Researcher: The target is a bacterial RidA family protein: MAGKKVFFTQRAPEPKGPYSQAVIHDGLLYISGQVPVDPASGELVRGTIEEETEAVLNNIKFITEEAGADMDCVLKVTCYLADIHDFPRFNQMYEKYFAQYPPARSTLQAGKLPLDVQVEMDAIVALPSRKPRFSRSQSSRPRGKERLNNKK

The starting design is an 82-residue minibinder: GGLSEEELEEILEEQEEELEEFLEDLEELAERVKDRKEKNSVQFAIEQARFSLLMIKEGVPADEEILENIREKIERVRKALQ

Predicted complex (target, then binder):
């Protein structure tokens, strides 16, 4: 299908397998599951569920911002917890990122998460509409006004 | 040391009562709060309290930091509505 585009930013962790960091289609950004990796160091953030959740949400935020949206544009998140009893502490950190317009959300306990992390999340984001076409106003730069010596 | 079975049961009962009171207060506040961000904050706290009650029914005490956070939200929102 024409129109699907791979999206990538250096502000978030590089994919370590046969998948895209994110994909864009029809004004939607589909973000691959993020794990708590610090993109600057490439290392796992190991710590409390709050610290791992923060790292995951920052990676989603970086990808979202680099695609031209913000976290208020997130439509859906899926949250995978290693231990569902961490939900209250996970949710406390989560709230800091979605206080104004929380997205649709599913949360579940996974049987096992990659790299033995405590949390993974994916997201779907609405990208802003294209700018209005301004080609007519932009064409006020005369084509060639003709025509004078075209200056550079 | 560790908690006796009786001490654990007492803690669970105390936390259950407190969380049930939190939910009553939060649900009342959710009806009164108009600001979207503050209403969302109250809804997050409702979700915290409900899930903590589920943990208690499984015999798992709530995290005291979570209870304190909910308590502080209730007091803050009440003050803002004065």
């Amino acid at each position: 299908m024409a129109g699907k585009k791979v999206f990538f930013t250096q502000r978030a962790p590089e994919p370590k397998g046969p998948y895209s960091q994110a994909v864009i289609h029809d004004g939607l950004l589909y973000i691959s599951g993020q794990v708590p990796v610090d993109p600057a160091s490439g290392e796992l953030v190991r710590g409390t569920i709050e610290e791992e959740t923060e790292a995951v949400l920052n990676n989603i935020k970086f990808i979202t911002e680099e695609a031209g949206a913000d976290m208020d544009c997130v439509l859906k998140v899926t949250c995978y917890l290693a231990d569902i009893h961490d939900f209250p502490r996970f949710n406390q950190m989560y709230e800091k990122y979605f206080a104004q317009y929380p997205p649709a959300r599913s949360t579940l306990q996974a049987g096992k998460l990659p790299l033995d992390v405590q949390v993974e999340m994916d997201a779907i984001v609405a990208l802003p509409s294209r700018k209005p076409r301004f080609s007519r106003s932009q064409s006020s730069r005369p084509r060639g006004k003709e025509r004078l010596n075209n200056k550079k | 040391g560790g908690l006796s079975e009786e001490e654990l049961e007492e803690i669970l009962e105390e936390q259950e009562e407190e969380l049930e009171e939190f939910l009553e207060d939060l649900e009342e506040l959710a009806e009164r709060v108009k600001d979207r961000k503050e209403k969302n904050s109250v809804q997050f706290a409702i979700e915290q309290a409900r899930f903590s009650l589920l943990m208690i029914k499984e015999g798992v005490p709530a995290d005291e930091e979570i209870l304190e956070n909910i308590r502080e939200k209730i007091e803050r929102v009440r003050k803002a509505l004065q």

How does it sit?

Modeller: All structures and outcomes here are computed predictions, untested by experiment. The binder's second helix lies along the target's helical stretch from Ile84 to Glu95 and reaches the loop from Phe98 to Pro102. Its third helix and the loop before it add contacts with the target's Pro88, Arg89, Gln92 and Glu95. Each step is compared with the parent, the best design so far.

Researcher: Is it correct to say that the binder mutation Ile66→Phe outperforms the parent?

Modeller: No, it is predicted to bind far worse. Ile66, on the third helix, rests against the target's Pro88 and Arg89. With phenylalanine, no reliable bound arrangement emerges, perhaps because the ring is too bulky there.

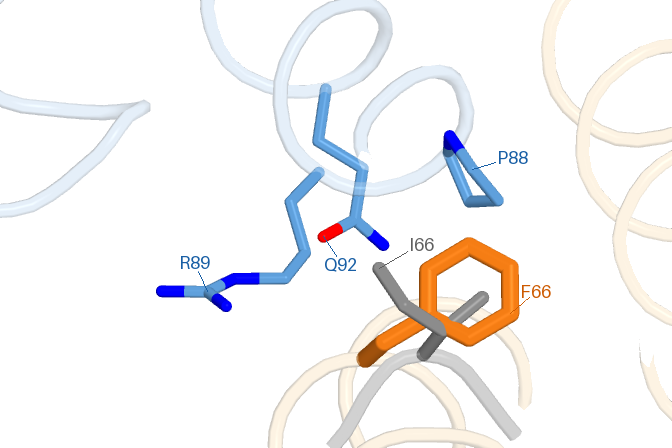
Ile66→Phe beside the target's Pro88, Arg89 and Gln92, with the old side chain gray, the new one orange and target residues blue. These views use one predicted model apiece and draw its polar contacts as dashes; the discussion ignores those that don't recur across predictions.

Researcher: True or false: Phe44→Tyr changes binding very little.

Modeller: False; predicted binding improves. Phe44, on the second helix, lies against the target's Tyr94 and Glu95. Tyrosine keeps those contacts, also touches Asn91, and hydrogen-bonds to the backbone of Phe98. Its hydroxyl probably anchors a ring that already fits. This variant becomes the parent.

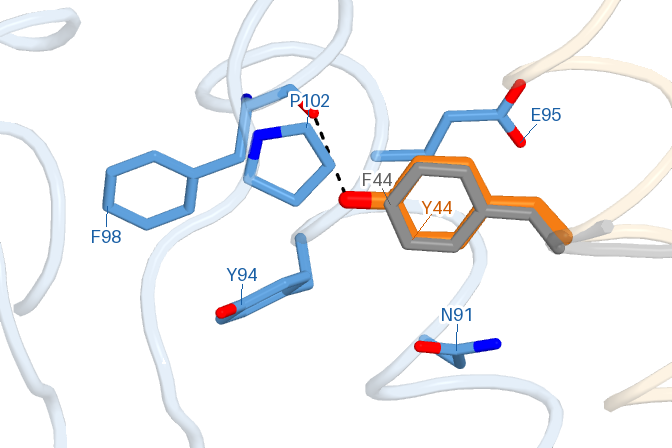
Phe44→Tyr with the target's Asn91, Tyr94, Glu95, Phe98 and Pro102.

Researcher: Is the Phe51→Leu variant a stronger binder?

Modeller: No, it is predicted to be much weaker. Phe51, further along the second helix, covers the target's Ile84, Phe87 and Pro88, whereas leucine reaches only Phe87. The binder's Gln48 gains contacts, but its Ser41, Tyr44 and Glu47 lose some. This hydrophobic patch seems to need a broader side chain.

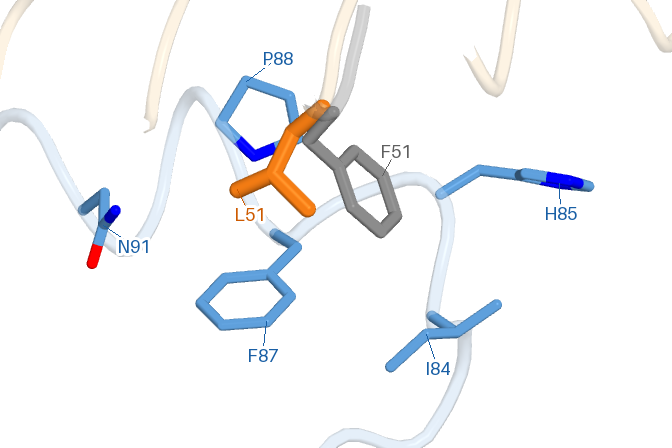
Phe51→Leu with the target's Ile84, His85, Phe87, Pro88 and Asn91.

Researcher: Could Glu58→Ile boost affinity?

Modeller: No, the prediction is weaker binding. In the parent, Glu58 on the second helix hydrogen-bonds to the target's His85. Isoleucine cannot make that bond and finds no lasting contact, while the binder's Met55 loses touch with the target's Pro88.

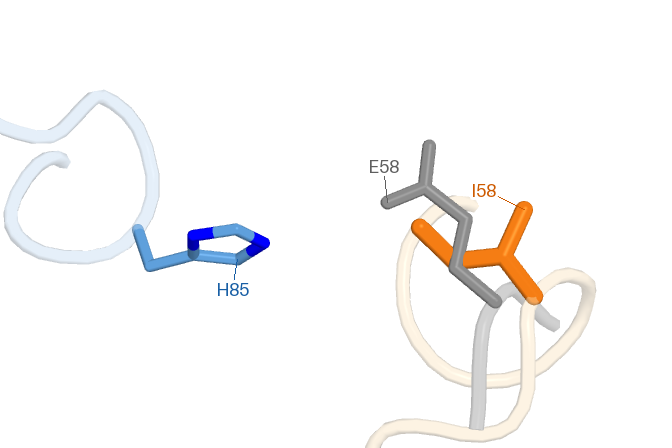
Glu58→Ile near the target's His85.

Researcher: Would it be correct to say Arg36→Glu beats the parent?

Modeller: No, it underperforms in the prediction. Arg36, toward the other end of that helix, leans on the target's Tyr101, and glutamate makes no steady contact. A long, positive side chain probably suits the aromatic ring better than a shorter, negative one.

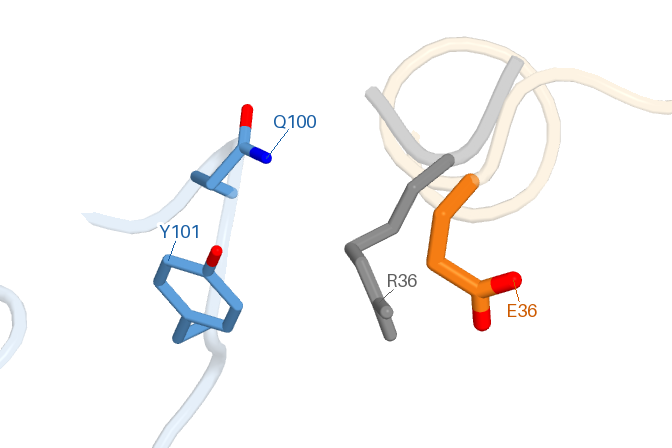
Arg36→Glu near the target's Gln100 and Tyr101.

Researcher: True or false: Tyr44→His makes little difference.

Modeller: False; modelled binding deteriorates sharply. Tyrosine's packing and its bond to the target's Phe98 backbone give way to an uncertain placement of the binder. Histidine is aromatic, but probably too small and polar to fill this site.

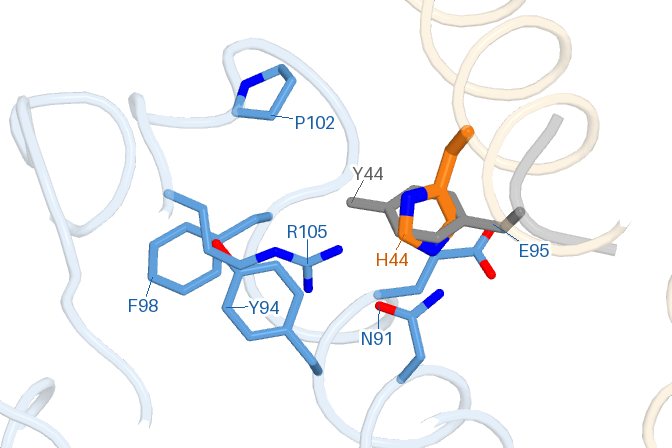
Tyr44→His with the target's Asn91, Tyr94, Glu95, Phe98, Pro102 and Arg105.

Researcher: Does Asp63→Gln make a stronger binder?

Modeller: No, a weaker one is predicted. Asp63, in the loop before the third helix, forms a salt bridge with the target's Arg89. Neutral glutamine merely touches that arginine, suggesting that the charge matters. The binder's Ser41 also loses its hydrogen bond to the target's Glu95.

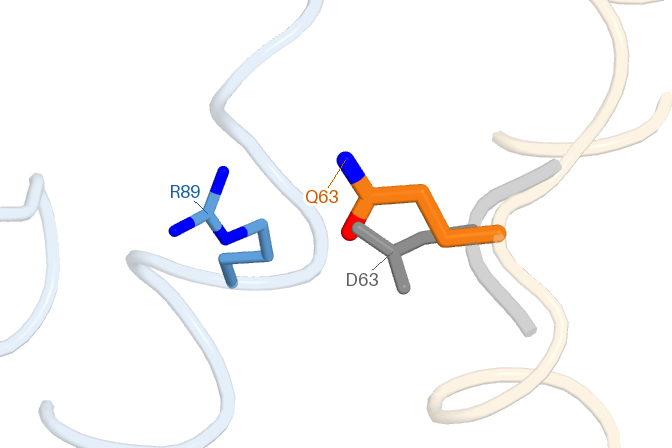
Asp63→Gln beside the target's Arg89.

Researcher: Could Tyr44→Leu raise affinity?

Modeller: No, it is expected to reduce it greatly. The binder no longer settles convincingly on the target. Leucine has neither the flat ring that lies against the target's Tyr94 and Glu95 nor the hydroxyl that reaches Phe98, so hydrophobicity alone seems insufficient.

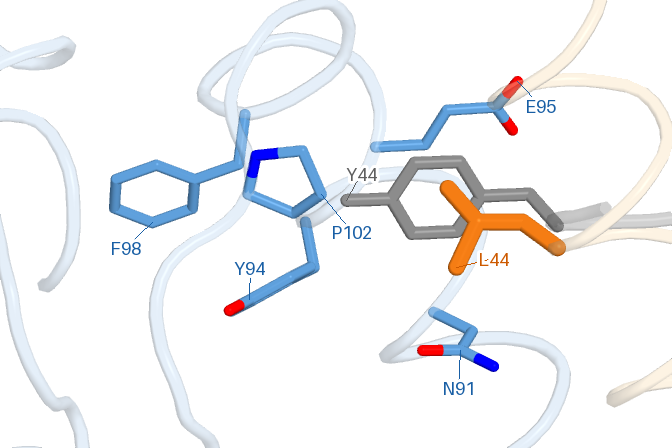
Tyr44→Leu with the target's Asn91, Tyr94, Glu95, Phe98 and Pro102.

Researcher: Is it correct that Glu65→Tyr outperforms the parent?

Modeller: No, its predicted binding is worse. Glu65, on the third helix, sits near a like charge, the target's Glu50. Tyrosine replaces that repulsion with a hydrogen bond, but the salt bridge from the binder's Asp63 to the target's Arg89 disappears. That loss may outweigh the local gain.

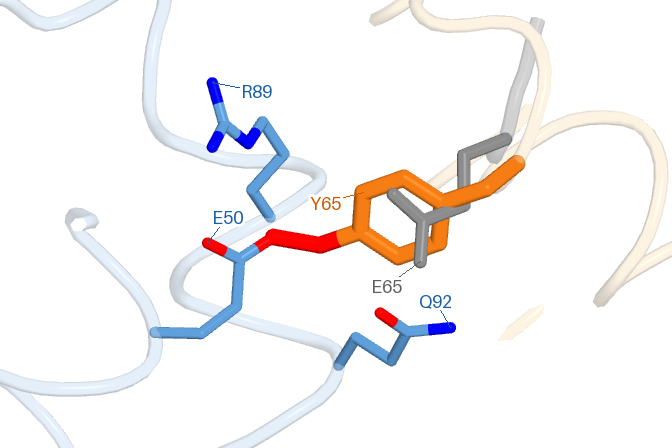
Glu65→Tyr with the target's Glu50, Arg89 and Gln92.

Researcher: True or false: Phe51→Pro leaves binding much as it is.

Modeller: False; computed binding falls steeply. The ring covering the target's Ile84, Phe87 and Pro88 is gone, and no dependable complex is predicted. Proline also lacks a backbone amide hydrogen and may distort the helix.

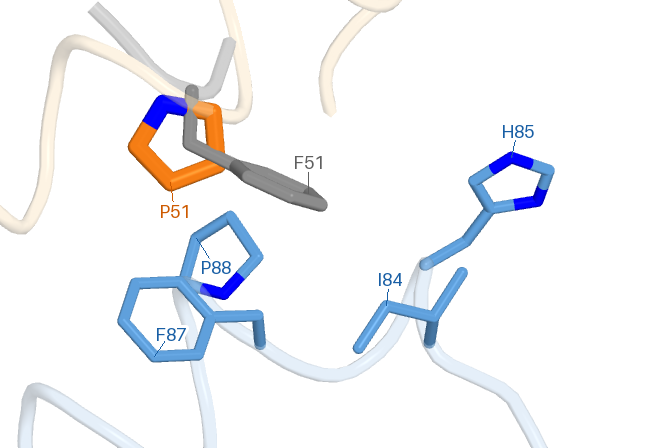
Phe51→Pro overlaid on the parent's pose, with the target's Ile84, His85, Phe87 and Pro88.

Researcher: Is Phe51→Ser a stronger binder?

Modeller: No, it is modelled as far weaker, with no trustworthy placement on the target. Small, polar serine would leave the hydrophobic patch uncovered. Together with leucine and proline, it points to a need for phenylalanine's broad, nonpolar face.

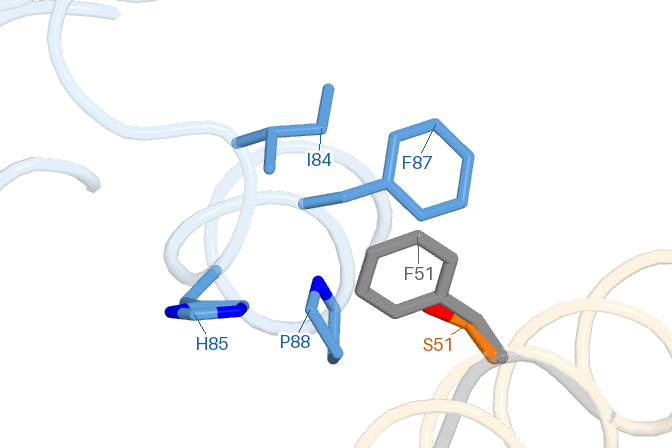
Phe51→Ser overlaid on the parent's pose, with the target's Ile84, His85, Phe87 and Pro88.

Researcher: Could Tyr44→Arg strengthen binding?

Modeller: No, it is predicted to weaken it greatly. Arginine might seem a partner for the target's Glu95, yet the binding arrangement becomes uncertain. A flexible, charged chain apparently cannot replace the six-membered ring that phenylalanine and tyrosine share.

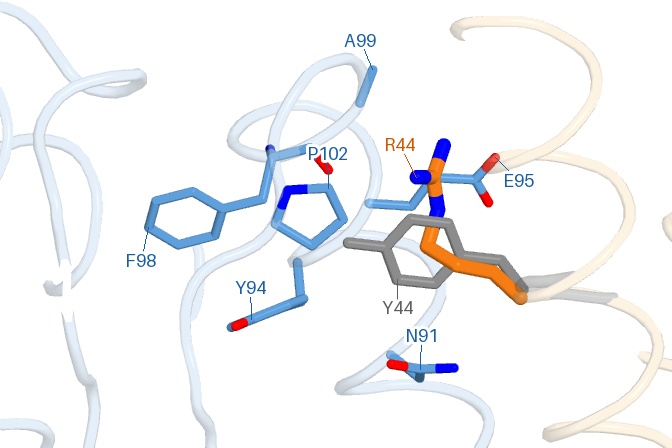
Tyr44→Arg overlaid on the parent's pose, with the target's Asn91, Tyr94, Glu95, Phe98, Ala99 and Pro102.

Researcher: Is it correct to say Asn40→Gln does better than the parent?

Modeller: No, it does far worse in the prediction. Asn40, on the second helix, hydrogen-bonds to the backbone of the target's Ala99 and Gln100 and touches Pro102. Glutamine touches Gln100 and Pro102 but loses those bonds, and the binder's Lys37, Ser41 and Met55 lose contacts too. The extra methylene probably pushes the amide out of position.

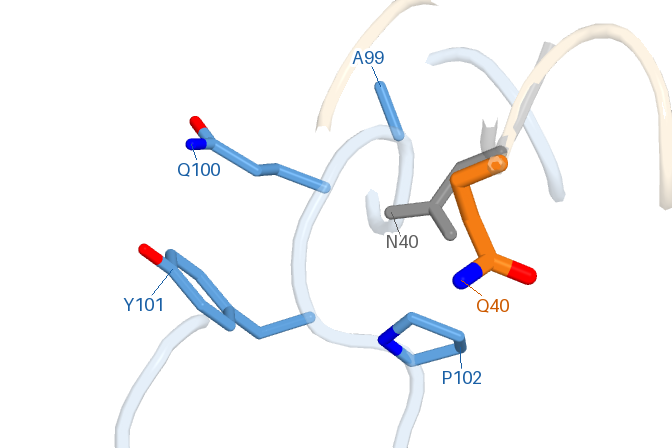
Asn40→Gln with the target's Ala99, Gln100, Tyr101 and Pro102.

Researcher: True or false: Gln48→His has little effect.

Modeller: False; predicted binding declines. Gln48, in the middle of the second helix, hydrogen-bonds to the backbone of the target's Pro88. Histidine bonds to Asn91 instead and lies against Asn91 and Gln92. The binder's Val60 gains a contact with the target's His85, but its Met55, Glu58 and Asp63 all lose contacts. The ring may shift how the binder sits.

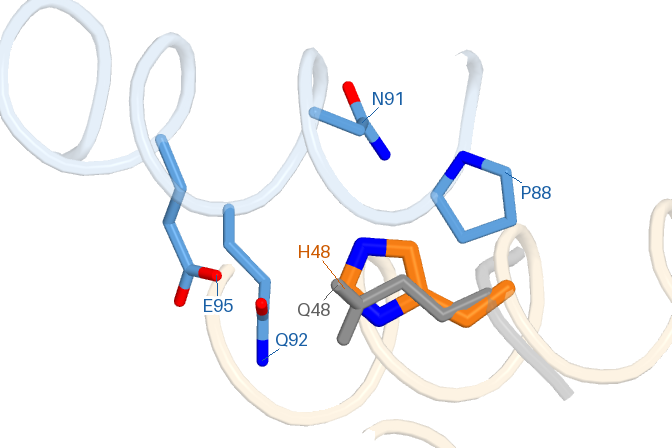
Gln48→His with the target's Pro88, Asn91, Gln92 and Glu95.

Researcher: Does Glu47→Trp bind more strongly?

Modeller: No, much more weakly by prediction. Glu47, on the second helix, touches the target's Phe87, hydrogen-bonds to Asn91 and forms a salt bridge with Arg105. With tryptophan, no clear binding mode emerges. Lost charge and added bulk could both contribute.

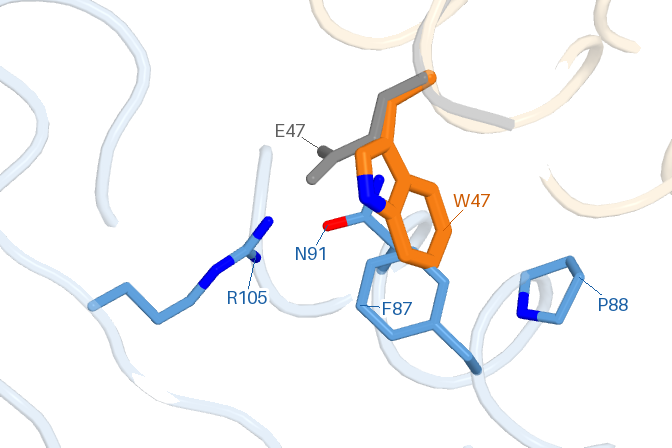
Glu47→Trp overlaid on the parent's pose, with the target's Phe87, Pro88, Asn91 and Arg105.

Researcher: Could Gln48→Asn boost affinity?

Modeller: Yes, a large gain is predicted. Asparagine keeps the hydrogen bond to the target's Pro88 backbone, adds one to Asn91, and packs against both residues. The shorter amide seems to fit snugly between them, whereas histidine gains Asn91 at the cost of Pro88. This variant, which retains Tyr44, becomes the parent.

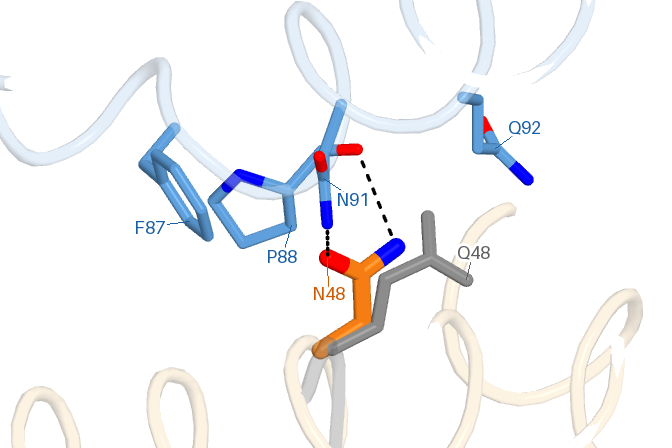
Gln48→Asn with the target's Phe87, Pro88, Asn91 and Gln92.

Researcher: Is it correct to say Lys37→Met outperforms the parent?

Modeller: No, predicted performance is on par. Lys37, on the second helix, touches the target's Ala99, and methionine touches both Ala99 and Gln100. Neither the charge nor the added contact seems to matter much, so the parent stays.

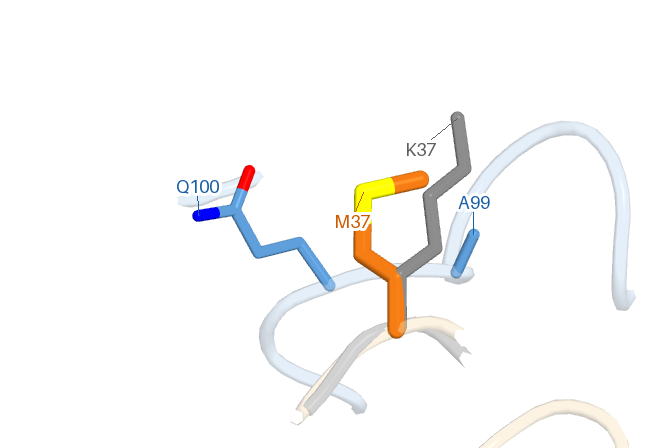
Lys37→Met beside the target's Ala99 and Gln100.

Researcher: Which design is best overall?

Modeller: The one carrying Phe44→Tyr and Gln48→Asn. It has a confidently modelled interface and is predicted to bind far better than the starting design: GGLSEEELEEILEEQEEELEEFLEDLEELAERVKDRKEKNSVQYAIENARFSLLMIKEGVPADEEILENIREKIERVRKALQ

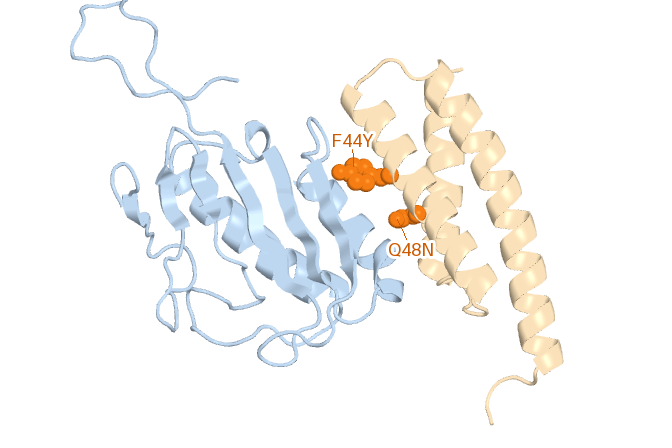
The whole final complex, with the target pale blue, the binder pale orange and the changed side chains, Tyr44 and Asn48, as orange spheres.

Researcher: What does this target want from a binder?

Modeller: The predictions favor a closely fitted face on the binder's second helix, with aromatic rings at positions 44 and 51. Tyr44 packs on the target's Tyr94 and bonds to the Phe98 backbone, while Phe51 covers Ile84, Phe87 and Pro88. Positions 40 and 48 both favor asparagine over the longer glutamine, with Asn40 bonding to the backbone of the target's Ala99 and Gln100, and Asn48 linking Pro88 and Asn91. Glu47 supplies a negative charge for the target's Arg105.

Around that core, the predictions favor keeping Arg36 against the target's Tyr101, Glu58 by His85, Ile66 against Pro88 and Arg89, and Asp63, although its salt bridge to Arg89 is not seen in the final model. Position 37 accepts lysine or methionine. They argue against smaller or nonaromatic residues at 44 and 51, bulky rings at 47 and 66, and mutations that gain a local hydrogen bond while disturbing neighboring contacts, as His48 and Tyr65 do.